Interviewer: What chemical problem does this site pose?

Designer: The target, DNA-3-methyladenine glycosylase II from Marinobacter, offers a small hydrophobic patch among charged side chains, many of them acidic. Our 73-residue helical minibinder has to cover that patch while accommodating the charges around it. The structures and effects I describe are all computed, with each effect judged from a predicted interface and none measured.

Interviewer: Here is the target: MQQKTITDETLRMGVDVLAERDSDLYRIRDRLGYPPLWAREPGFASLVHIILEQQVSIKAAATMFQRLASHLGSVTPELVQKAGESELRQVGLTRQKARYCVELANRVASGALELSKLDSLDDAQGRSHLLDIPGLGPWTVDVYYMMALRRANVWPQGDLALASALQDIKQLEARPTRDEQLVFAEQWKPWRAVAARMLWMHYLDARGQ

And here is the starting binder: MDNEDFYEQLRKFFRALRKAEKAIKNGRPFDEPFKEVRKEFLKLLKYASPEQRKALRKLFLKVLREMISARNQ

The predicted pose of the binder on its target:
């Protein structure tokens, strides 16, 4: 059975399944319990938020998103288009992130990208549509599918926190490369996004969060 | 073999990969490190799912290409 999306209930099921399969994940559950769902609303504002999270802390990105939302009134394609790159930079976005947000807004506002339809499209198709947009690399798209569309079996590519957590719990001498991570993550199908949440929780705990 | 044993074999394979890559990079003899990579790779293939085999082959072929390139220098 393919578990496409998760709820609070199926997240708990996935954690329990993974803990029985993998003693390191068992120890995470035993020590820390169940990770939060970390759900986000599907749509444009969530993609902008994830763009802001690129290469910065979750806290720094949240601060920047709140500043942007306060400045614009709401984070919509129309308001981002109206503001333009210059205004977004005045709010505090980097030149590159401001450009990404405006480009995304243009695609959504024109109808070239229909965000409301991604949930019902084949995920490979939907991912392809997002990946065509400048600034939406594999990590950003994977996080959107995990957090906003709540897909159960996404493994986020290029996530340094996951790589570090995996190194730690599996006692690897170096941070695992993408291909090395995939060997571990295969054992966690069809719950790879649940495993990722457990690893993120472990990572945050180790840093005093 | 249970998952814990598989993960232990995986750690051995990754260690062997890093040793071989380091030897190649530093211009040191790499035939023995590569034999270890091949040995650990073959052990893992016995228990790997088809998807795991694909990922493991990719890792093995990467070091094999590096070794061939170094020999042709």
């Amino acid at each position: 059975m393919q578990q496409k999306t998760i709820t609070d209930e199926t997240l708990r099921m996935g954690v329990d399944v993974l803990a029985e399969r993998d003693s390191d994940l068992y120890r995470i559950r035993d020590r820390l319990g169940y990770p939060p769902l970390w759900a986000r609303e599907p749509g444009f504002a969530s993609l902008v938020h994830i763009i802001l999270e690129q290469q910065v802390s979750i806290k720094a990105a949240a601060t920047m998103f709140q500043r942007l939302a306060s400045h614009l009134g709401s984070v919509t394609p129309e308001l981002v288009q109206k503001a333009g790159e210059s205004e977004l930079r005045q709010v505090g976005l980097t030149r590159q992130k401001a450009r990404y947000c405006v480009e995304l807004a243009n695609r959504v506002a024109s109808g070239a990208l229909e965000l409301s339809k991604l949930d019902s499209l084949d995920d490979a198709q939907g991912r392809s549509h997002l990946l065509d947009i400048p600034g939406l690399g594999p990590w950003t798209v994977d996080v959107y599918y995990m957090m906003a569309l709540r897909r159960a079996n996404v493994w986020p590519q290029g996530d340094l926190a996951l790589a570090s957590a995996l190194q730690d719990i599996k006692q690897l001498e170096a941070r695992p490369t993408r291909d090395e991570q995939l060997v571990f993550a295969e054992q966690w199908k069809p719950w790879r996004a649940v495993a990722a949440r457990m690893l993120w929780m472990h990572y945050l705990d180790a840093r005093g969060q | 073999m249970d998952n814990e044993d598989f993960y232990e074999q995986l750690r051995k394979f990754f260690r062997a990969l890093r040793k071989a890559e380091k030897a190649i990079k530093n211009g040191r003899p790499f035939d023995e490190p590569f034999k270890e990579v091949r040995k650990e790779f073959l052990k893992l293939l016995k228990y790997a799912s088809p998807e795991q085999r694909k990922a493991l082959r990719k890792l093995f072929l990467k070091v094999l290409r590096e070794m061939i390139s170094a020999r042709n220098q």

Each round mutates the best design so far, the parent. What does F14->A do in the binder's first helix?

Designer: The modelled interaction gets weaker. In the parent, F14 rests against the target's L172, E180 and F184. Alanine yields no reliable docked structure, so I can only infer that removing the ring leaves this patch poorly covered.

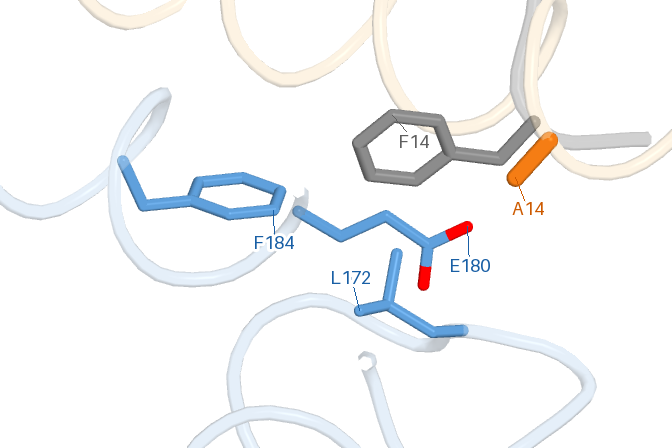
F14->A laid onto the parent's pose near L172, E180 and F184, with the old side chain gray, the new one orange and target residues blue. In every panel, a dashed line is a polar contact in that particular model; the discussion ignores those that don't recur across predictions.

Interviewer: And F14->R?

Designer: It is predicted to bind far worse, again without a dependable pose. Arginine might pair with the target's E180, but it would also bring charge against the nonpolar L172 and F184.

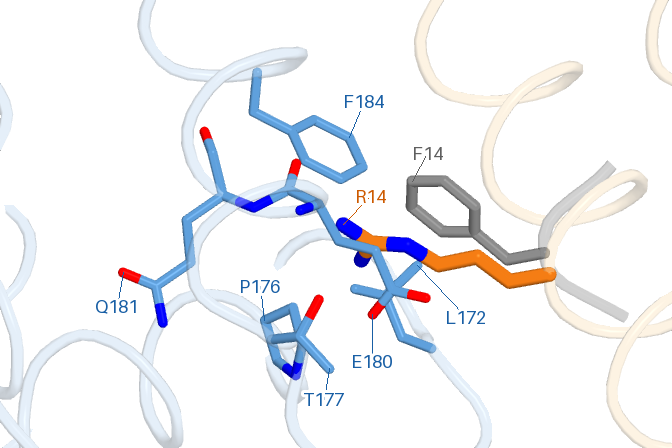
F14->R laid onto the parent's pose, with target residues including L172, E180 and F184.

Interviewer: What about F14->Y?

Designer: That is predicted to impair binding severely, and the binder's placement is uncertain. Tyrosine only adds a hydroxyl, which suggests the spot lacks either the room or a suitable partner for it.

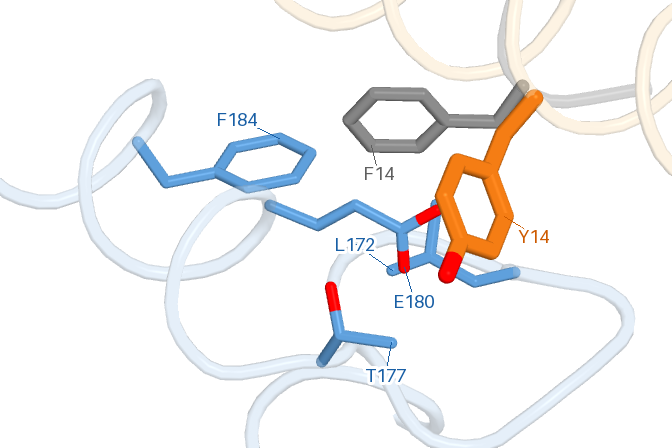
F14->Y laid onto the parent's pose beside the target's L172, T177, E180 and F184.

Interviewer: How does S69->E fare, in the third helix?

Designer: Predicted binding is essentially unchanged. Neither side chain touches the target consistently. The binder's R18 gains a hydrogen bond to the backbone of target R175, with no evident benefit, and the parent stays.

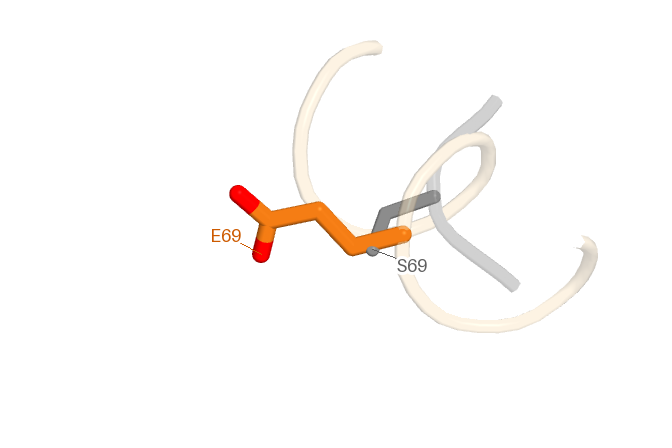
S69->E, with no target residue close enough to draw.

Interviewer: What happens with R18->I, in the first helix?

Designer: The modelled interaction gets much weaker. R18 lies against the target's A174 and forms a salt bridge with E180. Isoleucine cannot make that charge pair, a likely reason why no trustworthy pose emerges.

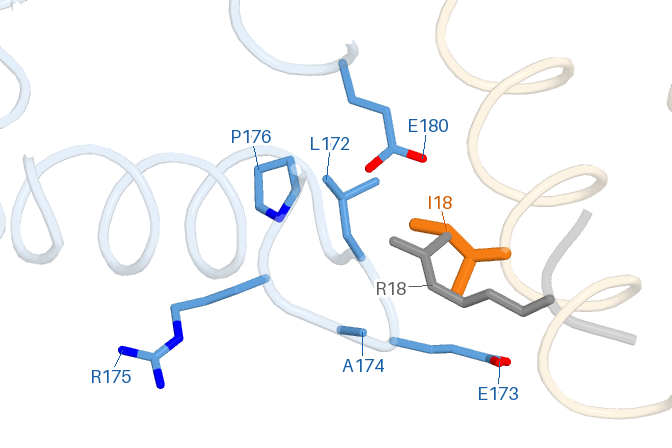
R18->I with nearby target residues, including A174 and E180.

Interviewer: And L56->F, in the third helix?

Designer: Far worse binding is predicted. L56 nestles against the target's V183. The mutant has no reliable pose to inspect, but the larger, rigid ring may not fit where leucine does.

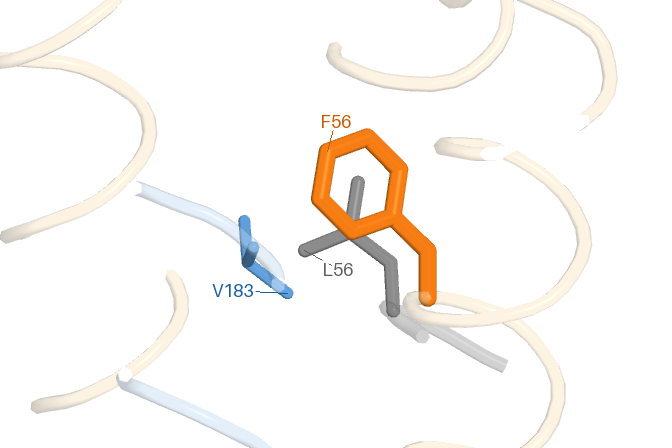
L56->F beside the target's V183.

Interviewer: What does F14->E give?

Designer: A much weaker modelled interaction, with no convincing placement. Glutamate would replace the ring's contacts with a negative charge near the target's E180. Small, positive, negative and hydroxyl-bearing replacements all fall short, suggesting this spot suits a bulky, wholly nonpolar group.

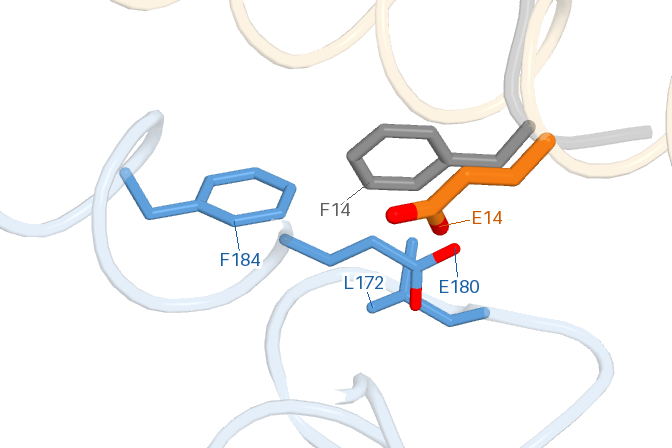
F14->E laid onto the parent's pose near the target's L172, E180 and F184.

Interviewer: How about Y7->D, in the first helix?

Designer: It is predicted to improve binding, and becomes the parent. Y7 hydrogen-bonds to the target's D22 and also lies against K170, F184 and Q187. Aspartate gives up much of that but forms a salt bridge with K170, which seems to outweigh its closeness to the acidic D22 and D24. Nearby, the binder's N3 trades a hydrogen bond to target R21's backbone for contact with D22.

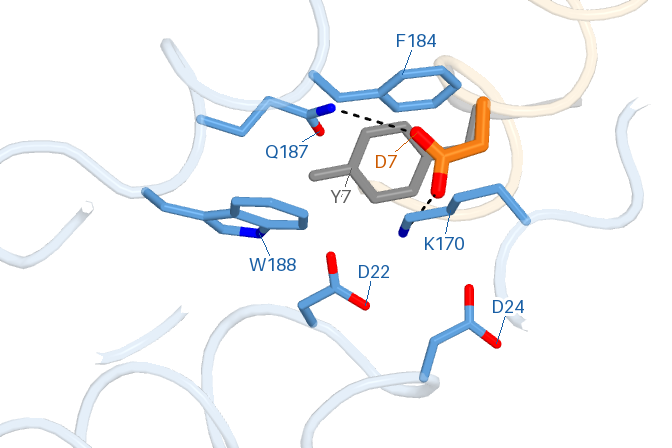
Y7->D with target residues including D22, D24, K170 and F184.

Interviewer: What does A55->N do in the third helix?

Designer: This mutant is predicted to bind much worse. A55 sits against the target's V183, and with asparagine the docking becomes uncertain. A larger, polar group probably fits badly against that valine.

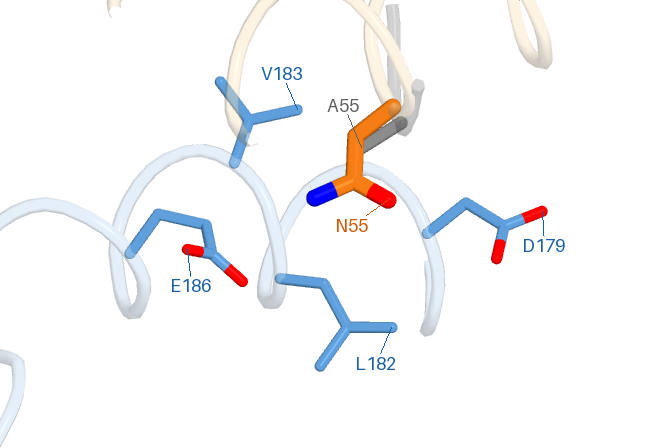
A55->N near the target's D179, L182, V183 and E186.

Interviewer: And E51->G, in the same helix?

Designer: The modelled interaction gets much stronger. E51 presses against the target's E186, placing negative charges together, whereas glycine scarcely reaches it. Relief of that repulsion is the likely cause, though a change in backbone flexibility could contribute. The new parent carries Y7->D and E51->G.

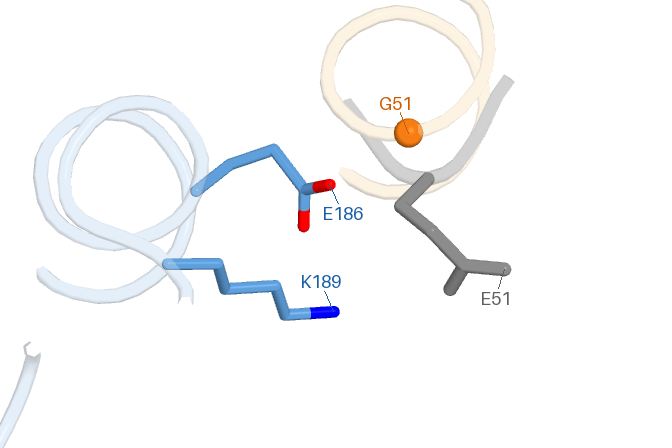
E51->G near the target's E186 and K189.

Interviewer: How does A55->N fare on this parent?

Designer: It is again predicted to impair binding greatly. This time there is a pose: asparagine touches the target's L182 as well as V183, and hydrogen-bonds to L182's backbone. The binder's N3 also gains a hydrogen bond to target S23's backbone. Those additions don't explain the loss; I suspect crowding or the cost of burying an amide.

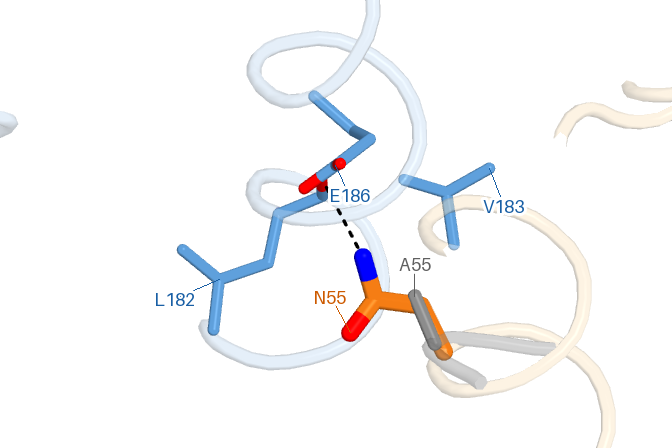
A55->N beside the target's L182, V183 and E186.

Interviewer: What about R15->K, in the first helix?

Designer: Predicted binding holds about level, so the parent stays. Lysine keeps arginine's packing and salt bridge with the target's E173, suggesting that either positive side chain serves.

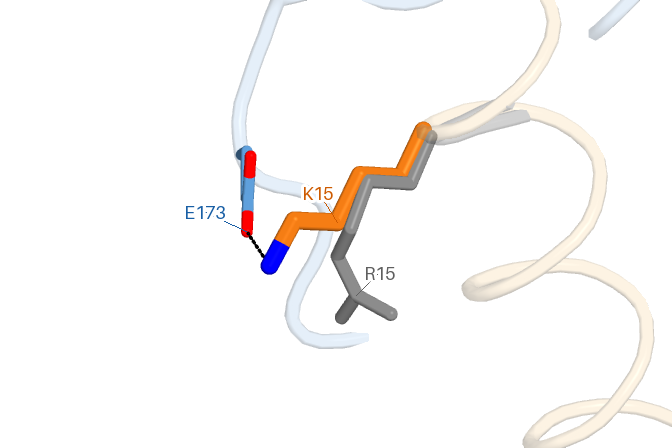
R15->K beside the target's E173.

Interviewer: And F6->L?

Designer: The prediction is worse binding. F6 touches the target's V183 in the starting design, but neither it nor leucine makes a consistent contact now. The binder's N3 and R18 even gain hydrogen bonds to the target, so the contacts leave this result unexplained.

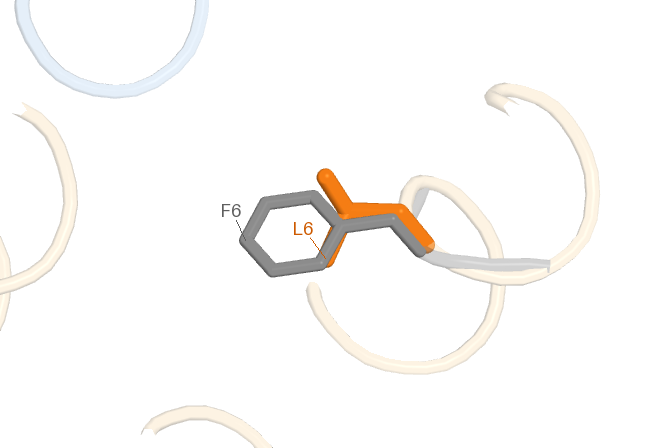
F6->L, with no target residue near enough to show.

Interviewer: What does K22->R change?

Designer: The modelled interaction stays much the same. Both side chains are positive and neither engages the target steadily, so this first-helix mutation has little to act on. It is not kept.

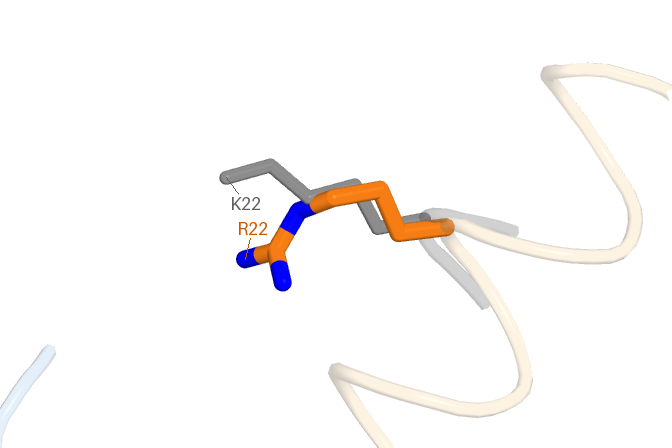
K22->R, with no target residue within drawing range.

Interviewer: How does L59->V turn out, in the third helix?

Designer: It makes no clear difference to predicted binding. Valine still lies against the target's D179 and E180, so a shorter nonpolar group seems adequate. Other contacts shift, including loss of the salt bridge between binder E4 and target R27, with little net effect. The parent keeps leucine.

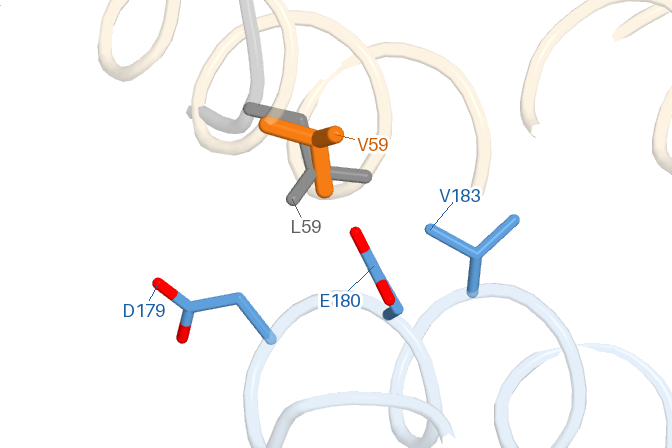
L59->V near the target's D179, E180 and V183.

Interviewer: And its neighbour, K58->Q?

Designer: That mutant is predicted to bind far worse. K58 forms a salt bridge with the target's D179. With neutral glutamine, the binder docks differently and this position meets target L172 instead. The charge pair may help hold the third helix in place.

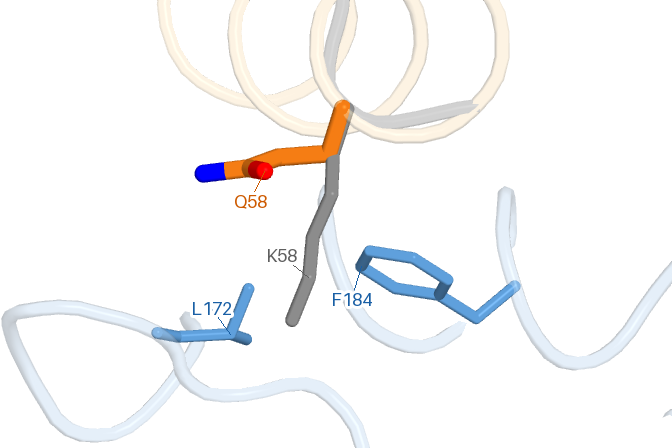
K58->Q with the parent laid onto the new pose, near the target's L172 and F184.

Interviewer: Which design comes out best overall?

Designer: The one carrying Y7->D and E51->G, which has a confidently modelled interface and is predicted to bind far better than the start: MDNEDFDEQLRKFFRALRKAEKAIKNGRPFDEPFKEVRKEFLKLLKYASPGQRKALRKLFLKVLREMISARNQ

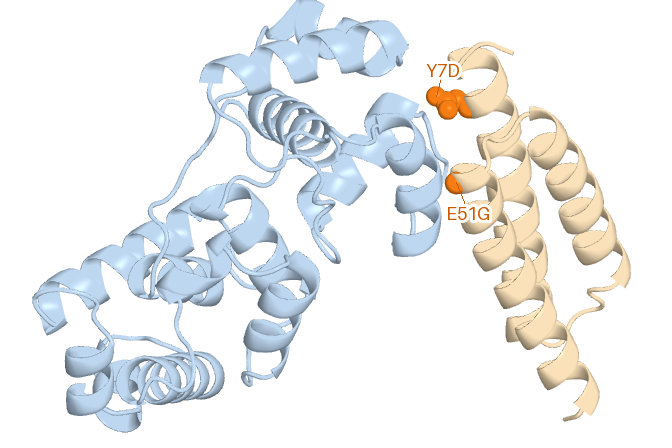
The final complex, with the target pale blue, the binder pale orange and the side chains that differ from the start as orange spheres.

Interviewer: So what does this target want from a binder?

Designer: The predictions favor closely fitted nonpolar side chains over the target's V183 and F184: phenylalanine at binder position 14, alanine at 55 and leucine at 56. L10 also covers this patch, though no round varies it. Leucine or valine serves at 59, and phenylalanine is preferred over leucine at 6 for unclear reasons.

Around that core they favor complementary charges: binder D7 facing target K170, arginine or lysine at 15 facing E173, R18 facing E180, and K58 facing D179. Glycine at 51 is favored over an acid beside target E186. The predictions argue against shrinking position 14 to alanine or making it polar, putting larger groups at 55 or 56, and removing the positive charge at 18 or 58.